The target is the outer-membrane lipoprotein LolB from Acidovorax.

Target sequence: MVAKPERPYWSGRLALQMEEESAQSFSALFELEGSEDQGELILLSPLGNTLGKLKWSSEGATLQTGQQEQTSHSLDALLAQVTGEAIPIKAIFDWLRGIETNAAGWVADLSALSQGRITAQRSDPKPKAILRIAFTH

Starting antibody Fv, numbered sequentially along each chain: VH: QVQLVQSGAEVKKPGASVKVSCKASGYNFLRSAIEWVRQAPRQGLEWMGEIRPRFGTTRLNQKFKDRVTMTRDTSTSTVYMELSSLRSEDTAVYYCARTPAGGVPVYWGQGTLVTVSS VL: DIVMTQTPLSLSVTPGQPASISCRSSQSLLDDLGFTLLYWYLHKPGQPPQLLIYEASNRVSGVPDRFSGSGSGTDFTLKISRVEAEDVGVYYCMQTLEGPLTFGGGTKVEIK

A model of the two together, with the target as the first chain:
Amino acid sequence: MVAKPERPYWSGRLALQMEEESAQSFSALFELEGSEDQGELILLSPLGNTLGKLKWSSEGATLQTGQQEQTSHSLDALLAQVTGEAIPIKAIFDWLRGIETNAAGWVADLSALSQGRITAQRSDPKPKAILRIAFTH
Amino acid sequence: QVQLVQSGAEVKKPGASVKVSCKASGYNFLRSAIEWVRQAPRQGLEWMGEIRPRFGTTRLNQKFKDRVTMTRDTSTSTVYMELSSLRSEDTAVYYCARTPAGGVPVYWGQGTLVTVSS
Amino acid sequence: DIVMTQTPLSLSVTPGQPASISCRSSQSLLDDLGFTLLYWYLHKPGQPPQLLIYEASNRVSGVPDRFSGSGSGTDFTLKISRVEAEDVGVYYCMQTLEGPLTFGGGTKVEIK
Repeated sequence: MVAKPERPYWSGRLALQMEEESAQSFSALFELEGSEDQGELILLSPLGNTLGKLKWSSEGATLQTGQQEQTSHSLDALLAQVTGEAIPIKAIFDWLRGIETNAAGWVADLSALSQGRITAQRSDPKPKAILRIAFTH
Repeated sequence: QVQLVQSGAEVKKPGASVKVSCKASGYNFLRSAIEWVRQAPRQGLEWMGEIRPRFGTTRLNQKFKDRVTMTRDTSTSTVYMELSSLRSEDTAVYYCARTPAGGVPVYWGQGTLVTVSS
Repeated sequence: DIVMTQTPLSLSVTPGQPASISCRSSQSLLDDLGFTLLYWYLHKPGQPPQLLIYEASNRVSGVPDRFSGSGSGTDFTLKISRVEAEDVGVYYCMQTLEGPLTFGGGTKVEIK
């Protein structure tokens, strides 16, 4: 059997910290597959239980949480329902590839990318947010 | 339901090798790591290494690096741990455990007793 | 390698009384994402290890609320507010900050 080519895939942990709320942090394990145009993001508890499954394509984006499914043209808005904040998924693909794309106020620090680390900050709009990603590929 | 089913108990002589199997079911085999942890009699838990089945990538405890080999068979959702040049202090119960990517061992196999005696 | 030191080595506890187990790491377990990568397992006779506490202080679903974890940096504690017969076994702390993954030496909890 000839092995099929695999799509780009990353996995690890992410943390989102909001400075102005007592419930300002979200954390999860993640599995990310595909590209900014077509892909899938699975967020999982540290124990491996699915918190949310996000899929996107040219037809739009869907979020599945448990037995519920929502559809939207805004991928970042769907992700915010799980994480509490709009995270620029399309920019994350650039950051993973070493490209310092600015998106929606987010600015990435890629200085530790070779060690599988990304830190990004959004200072405006408030509240200030910090996204930290630890990944393998 | 996540399950890890290990091969049965083994009795070996010093200098031999043992190969323990761990068959996984109930989750995406390619998306989680499998850890190998052992416990010798009256001893604590000791991590031996992990394998990520997608590419067969391993991370091994340096203590065992020269004697342990970890492999997988994706067609049967099975991982293997082979320990060579066995010594009496390798007598232990050997566990496999599933670790979600970025996580920790949560679901464990039943354990495999390996006894090394002359 | 990160060394994990547990005390005491064993506890003999009257049913219904509290128990406290200490774990000390040779270096801080706080990672660069802000998580403390310290975990508590219970290993009962004849069973595989069971995760009780993740990331220092979070109980796994289904673990009774009499179990609590605390601590930060290098010093950690597992407490059982009222020990029951089903709590008998060996408790291990474990770190995942750096490979190799390392466990504490274990604390045996018995009922007297």

All structures and binding outcomes here are computed predictions, and none has been measured.

## Trial 1: Heavy-chain F55T, light-chain Y54A

Q: Heavy-chain Phe55 grazes target Glu6, while light-chain Tyr54, a framework residue, rests on the target's Pro46 and Leu47 loop. Up, down or flat: predicted binding after F55T/Y54A?

A: Flat, so the starting design remains the running best. Thr55 finds no lasting contact and Ala54 only brushes Pro46, while heavy-chain Ala101 meets target Glu31. Neither ring seems essential, though the mutations could offset each other.

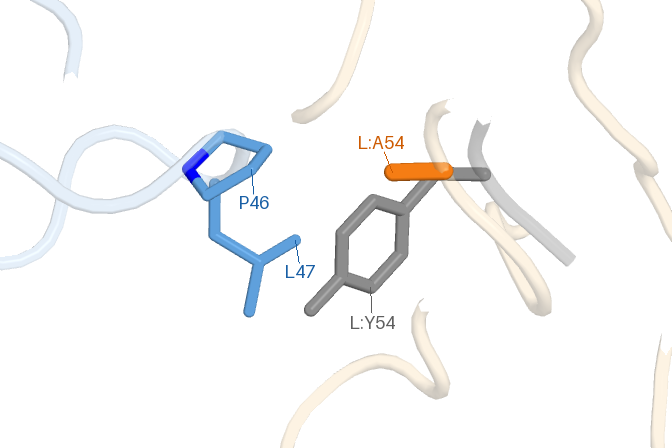
Light-chain Y54A beside target Pro46 and Leu47, with the old side chain gray, the new one orange and target residues blue. Throughout, dashed lines are the polar contacts of just the one model drawn; the text counts only contacts that most of the models share.

## Trial 2: Heavy-chain G103K

Q: Gly103, in CDR-H3, lightly touches target Leu29 and Pro46. In which direction does G103K push predicted binding?

A: Nowhere; it stays about level, and the mutation is dropped. The lysine has no steady partner, which may be why it adds little. Elsewhere, heavy-chain Arg31 gains a salt bridge to target Glu40, and heavy-chain Arg52 loses its hydrogen bond to target Thr136.

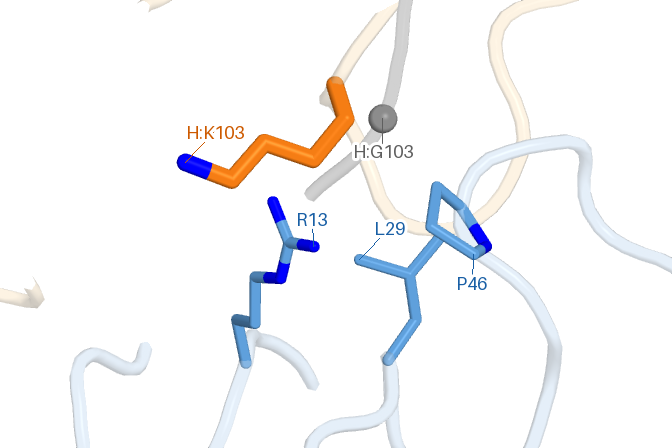
Heavy-chain G103K with target Arg13, Leu29 and Pro46.

## Trial 3: Heavy-chain G103R, light-chain Y54W

Q: Heavy-chain Gly103 skims target Leu29 and Pro46, and light-chain Tyr54 lies against Pro46 and Leu47. How does the G103R/Y54W variant bind compared with the running best?

A: It is predicted to bind more weakly and is set aside. Trp54 keeps the tyrosine's contacts. Arg103 reaches Leu29 but also approaches target Arg13, so repulsion between positive charges is plausible, although the bulkier tryptophan may contribute.

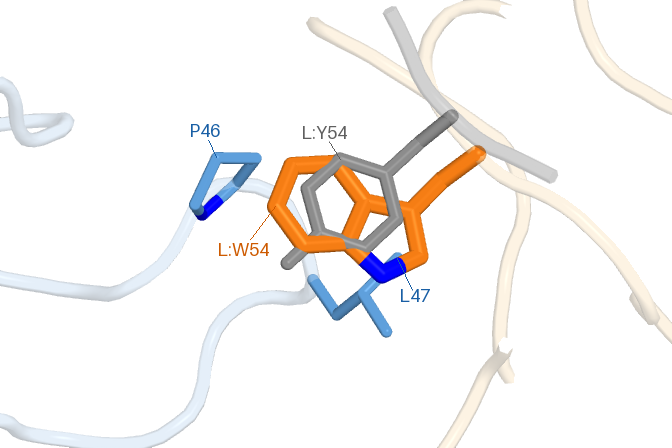
Light-chain Y54W with target Pro46 and Leu47.

## Trial 4: Heavy-chain R52Q, light-chain D32K

Q: Heavy-chain Arg52 in CDR-H2 hydrogen-bonds to target Thr136, and light-chain Asp32 in CDR-L1 forms a salt bridge with target Arg117. Is predicted binding up, down or flat after R52Q/D32K?

A: Far down, and neither is kept. No reliable pose emerges, so the new contacts are unknown. A lysine facing Arg117 could turn attraction into repulsion, but that cannot be separated from losing Arg52.

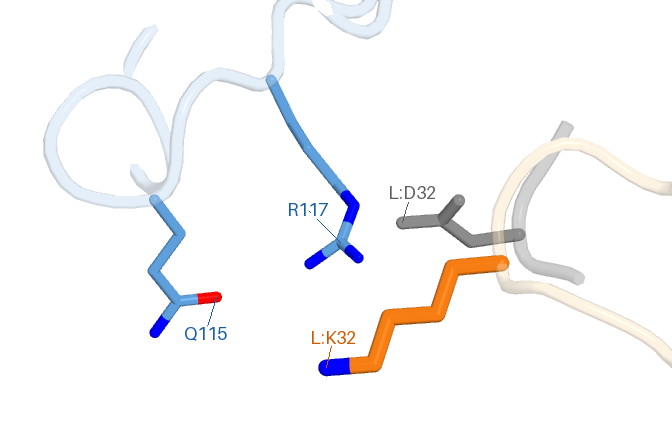
Light-chain D32K with target Gln115 and Arg117.

## Trial 5: Heavy-chain A101P, light-chain D32S

Q: Heavy-chain Ala101 in CDR-H3 brushes target Ser11, Gly12 and Leu29, while light-chain Asp32 pairs with target Arg117. Which way does A101P/D32S push predicted binding?

A: Downward, so the running best stands. Pro101 makes the same faint contacts, Ser32 trades the salt bridge for a hydrogen bond, and heavy-chain Arg52 loses its bond to target Thr136. The cost may come from the missing charge pair or from proline constraining the loop.

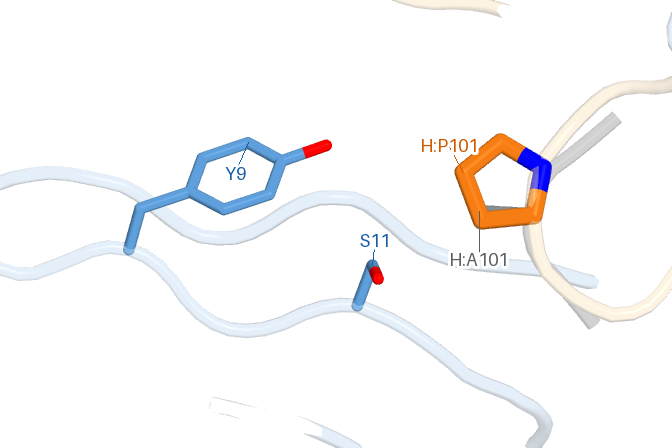
Heavy-chain A101P with target Tyr9 and Ser11.

## Trial 6: Heavy-chain F55M

Q: Phe55, in CDR-H2, only just reaches target Glu6. How does the F55M variant compare with the running best?

A: It is predicted to bind about equally well and is not adopted. Methionine makes no persistent contact, suggesting that one underused hydrophobic side chain has replaced another.

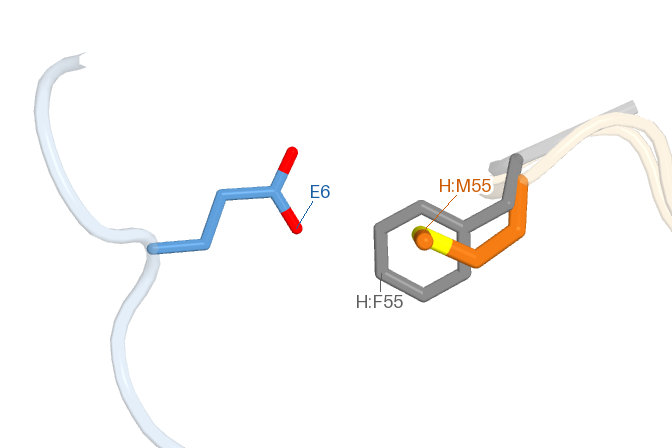
Heavy-chain F55M with target Glu6.

## Trial 7: Heavy-chain R54M

Q: Arg54, in CDR-H2, forms a salt bridge with target Glu6 and leans on target Tyr9. Up, down or flat: predicted binding after R54M?

A: Flat, and arginine stays. Methionine gives up the salt bridge but still touches Tyr9. That charge pair seems to be worth little, as often happens where water competes for the charges.

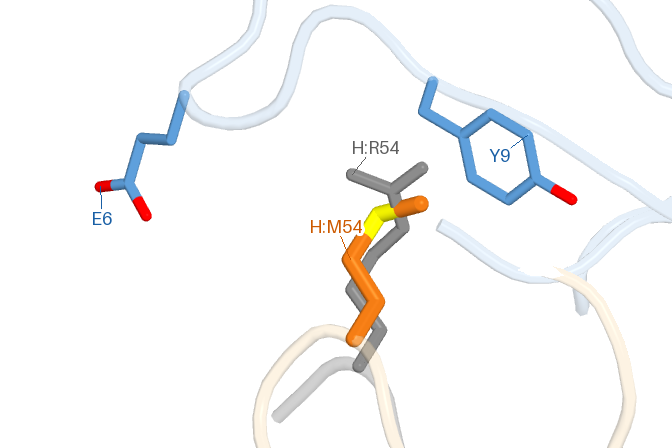
Heavy-chain R54M with target Glu6 and Tyr9.

## Trial 8: Heavy-chain F55Y

Q: F55Y adds a hydroxyl to the ring that grazes target Glu6. In which direction does it push predicted binding?

A: Upward, making this the running best. Tyr55 settles against target Lys4 and Pro5, and heavy-chain Arg31 gains a salt bridge to target Glu40. A ring with a polar tip may suit this charged loop better than phenylalanine or methionine does, while reaching farther than threonine.

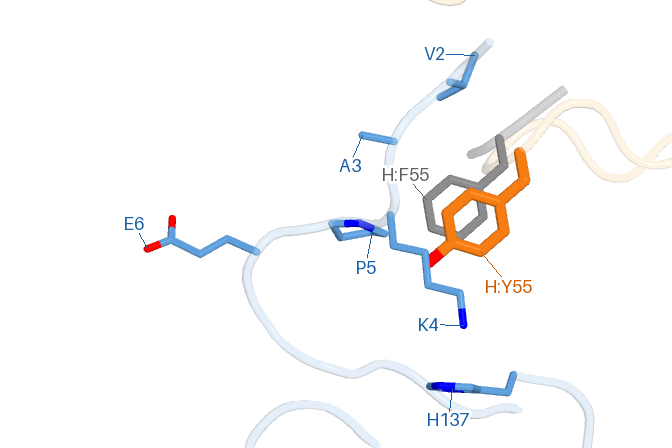
Heavy-chain F55Y with target residues including Lys4, Pro5, Glu6 and His137.

## Trial 9: Heavy-chain G103Q

Q: With Tyr55 in place, heavy-chain Gly103 lightly contacts target Arg13, Leu29 and Pro46. How does the G103Q variant bind compared with the running best?

A: It is predicted to bind more tightly and is carried forward. Gln103 fits against target Gly12, Arg13 and Leu29 and hydrogen-bonds to Arg13. Heavy-chain Tyr107 also bonds to the backbone of target Leu47, though heavy-chain Arg31 loses its salt bridge to target Glu31. A neutral amide can accept a hydrogen bond from arginine, which probably distinguishes it from the positive side chains tried here.

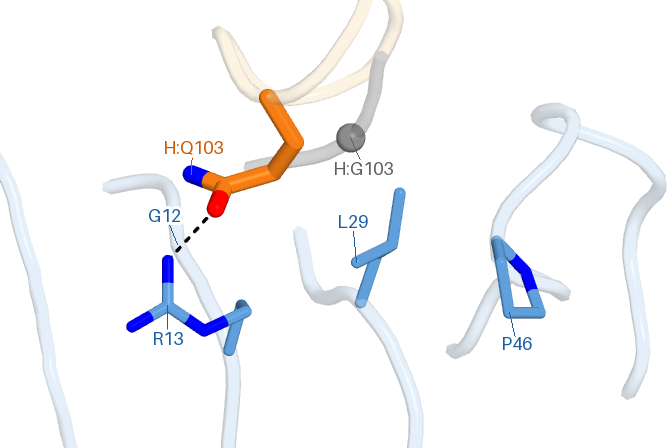
Heavy-chain G103Q with target Gly12, Arg13, Leu29 and Pro46.

## Trial 10: Heavy-chain P100K

Q: Pro100, in CDR-H3, sits against target Leu47 and Gly48. Is predicted binding up, down or flat after P100K?

A: Sharply down, so proline stays. Lys100 touches both residues and even hydrogen-bonds to the Leu47 backbone, while heavy-chain Arg31 and Gln103 lose some packing. The contacts do not explain so large a drop; proline's rigidity may help shape CDR-H3.

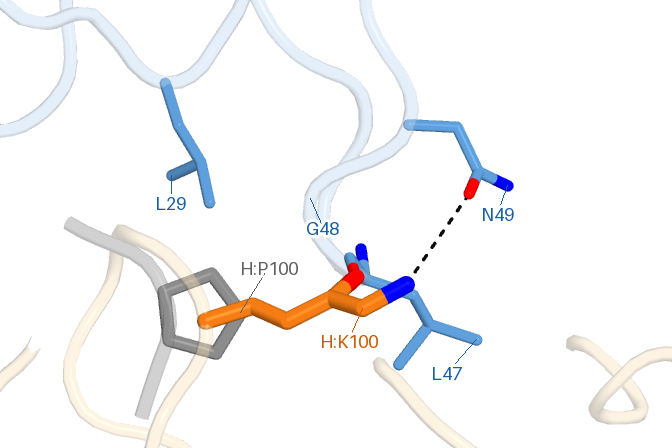
Heavy-chain P100K with target Leu29, Leu47, Gly48 and Asn49.

## Trial 11: Heavy-chain R52I

Q: In the running best, Arg52 rests on Thr136 in a target strand. Which way does R52I push predicted binding?

A: Steeply downward, and it is discarded. The antibody adopts a different pose, with Ile52 against target Asn49 and Leu51. The long, polar arginine may support the original orientation in a way that a short, branched hydrophobe cannot.

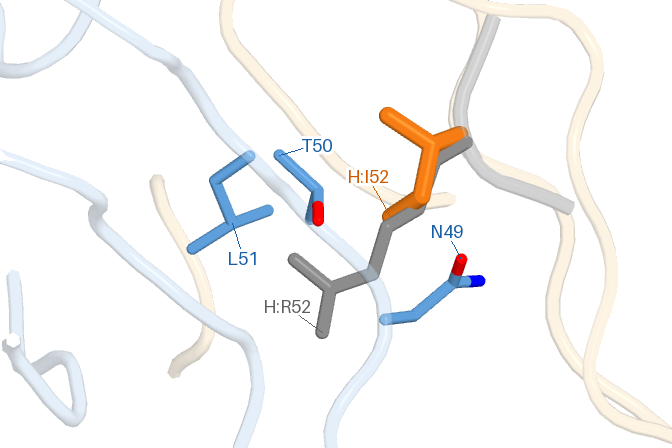
Heavy-chain R52I with target Asn49, Thr50 and Leu51, with the old binder laid onto the new pose.

## Trial 12: Heavy-chain A101R

Q: Ala101 now nestles against Leu29 in a target strand. How does the A101R variant compare with the running best?

A: It is predicted to bind far more weakly, so alanine stays. The complex has no dependable pose from which to read contacts. Arginine may be too large for this spot, or unwelcome near target Arg13.

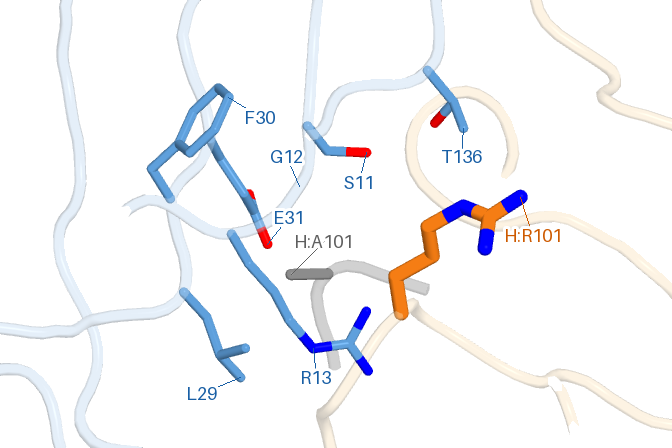
Heavy-chain A101R with target residues including Ser11, Arg13, Leu29 and Glu31.

## Trial 13: Light-chain D32Y/Y54K

Q: Asp32 forms a salt bridge with target Arg117, and Tyr54 covers target Pro46 and Leu47. Up, down or flat: predicted binding after D32Y/Y54K?

A: Far down, and both are dropped. Tyr32 touches target Arg117 and Arg132 and hydrogen-bonds to Thr119, while Lys54 bonds to the Leu47 backbone. The pose shifts, and heavy-chain Pro100 leaves target Leu47 and Gly48. The new bonds apparently cannot replace the lost charge pair and packing, though neither mutation can be blamed alone.

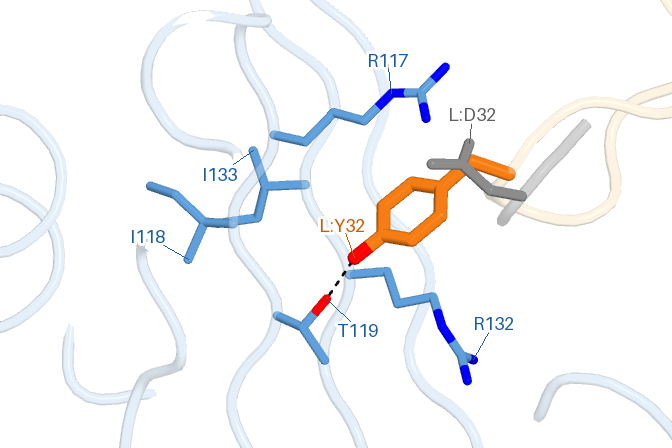
Light-chain D32Y with target residues including Arg117, Thr119 and Arg132.

## Trial 14: Heavy-chain R54Y, light-chain F35T

Q: Heavy-chain Arg54 now touches the target's Pro5 and Tyr9, hydrogen-bonds to its Arg7 backbone and forms a salt bridge with its Glu33. Light-chain Phe35, in CDR-L1, lies over target Arg13, Ala15 and Ser27. In which direction does R54Y/F35T push predicted binding?

A: Upward, and both join the running best. Heavy-chain Tyr54 preserves the Pro5, Tyr9 and Arg7 contacts and hydrogen-bonds to Glu33. Thr35 hydrogen-bonds to Arg13, and light-chain Glu55 meets target Pro46, while heavy-chain Tyr107 loses its bond to target Leu47. Each new hydroxyl plausibly suits its charged neighbor, so either mutation or both could be responsible.

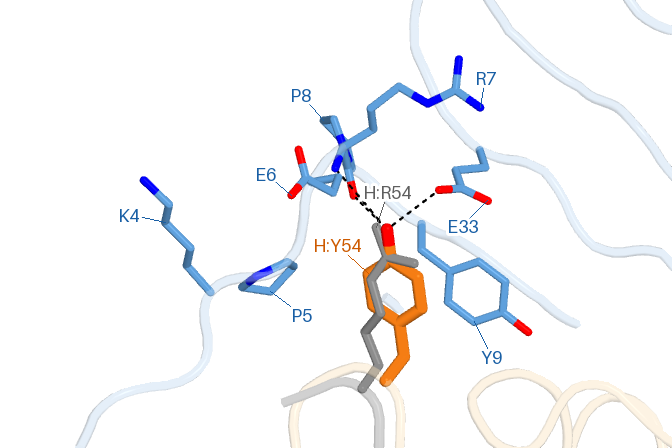
Heavy-chain R54Y with target residues including Pro5, Arg7, Tyr9 and Glu33.

## Trial 15: Heavy-chain R31Q/Y55Q

Q: Arg31, in CDR-H1, touches target Tyr9 and Glu31 and forms salt bridges with target Glu33 and Glu40. Tyr55 now contacts target Tyr9 and His137 and bonds to the Tyr9 backbone. How does the R31Q/Y55Q variant compare with the running best?

A: It is predicted to bind more weakly and is not kept. Gln31 retains only the Glu31 contact, and Gln55 rests on target Glu6 instead. Losing the charge facing this acidic patch, the ring beside Tyr9, or both could explain the decline.

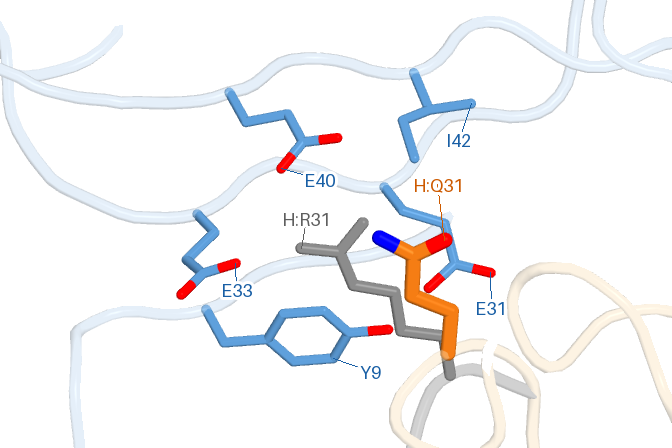
Heavy-chain R31Q with target Tyr9, Glu31, Glu33, Glu40 and Ile42.

## Trial 16: Light-chain D31N/Y54R

Q: Asp31, in CDR-L1, forms a salt bridge with target Arg13, and Tyr54 lies on target Pro46 and Leu47. Is predicted binding up, down or flat after D31N/Y54R?

A: Far down, leaving the running best unchanged. With no trustworthy pose, the cause is uncertain. The pair removes a negative partner for Arg13 and puts a charge beside a hydrophobic loop, and either could be costly.

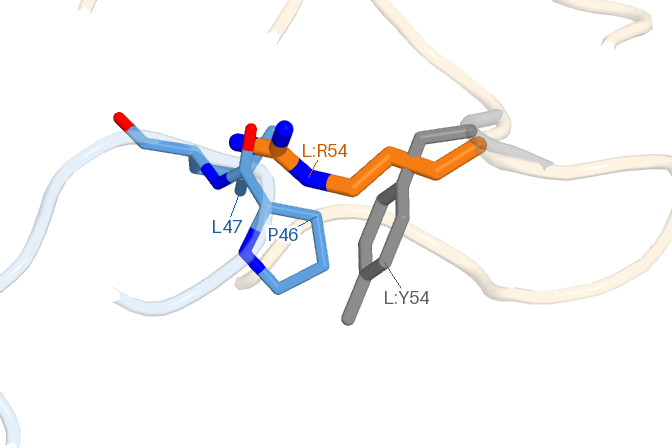
Light-chain Y54R with target Pro46 and Leu47, with the variant laid onto the earlier design's pose.

## The final design

The overall best carries heavy-chain R54Y/F55Y/G103Q and light-chain F35T. It is predicted to bind far better than the starting design, with a confidently modelled interface.

Final sequence: VH: QVQLVQSGAEVKKPGASVKVSCKASGYNFLRSAIEWVRQAPRQGLEWMGEIRPYYGTTRLNQKFKDRVTMTRDTSTSTVYMELSSLRSEDTAVYYCARTPAGQVPVYWGQGTLVTVSS VL: DIVMTQTPLSLSVTPGQPASISCRSSQSLLDDLGTTLLYWYLHKPGQPPQLLIYEASNRVSGVPDRFSGSGSGTDFTLKISRVEAEDVGVYYCMQTLEGPLTFGGGTKVEIK

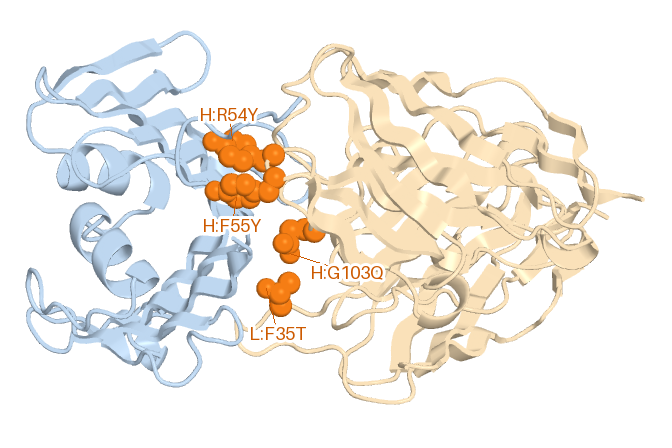
The final complex, with the target pale blue, the binder pale orange and side chains that differ from the start as orange spheres.

## What LolB wants from a binder

The predictions favor neutral hydrogen-bonding or acidic partners for the target's arginines. Heavy-chain Gln103 and light-chain Thr35 and Asp31 surround target Arg13, and light-chain Asp32 pairs with target Arg117. The target's acidic Glu33 and Glu40 take a positive partner, heavy-chain Arg31. Around target Tyr9, tyrosines at heavy-chain 54 and 55 combine packing with hydrogen bonds. Only the gains from Gln103 and Tyr55 are shown in isolation.

Nonpolar contacts complete the modelled interface. Heavy-chain Pro100 and Val106 and light-chain Tyr54 and Val60 cover the target's Leu47 loop, and light-chain Leu33 lies across the strands bearing target Leu14 and Ala134.

The predictions also favor keeping arginine at heavy-chain 52, proline at 100 and a small residue at 101. Avoid long, positive side chains at heavy-chain 100 and 101, and expect no benefit from them at 103. On the less certain evidence of paired mutations, keep the light-chain aspartates at 31 and 32, and keep positive charge away from light-chain 54.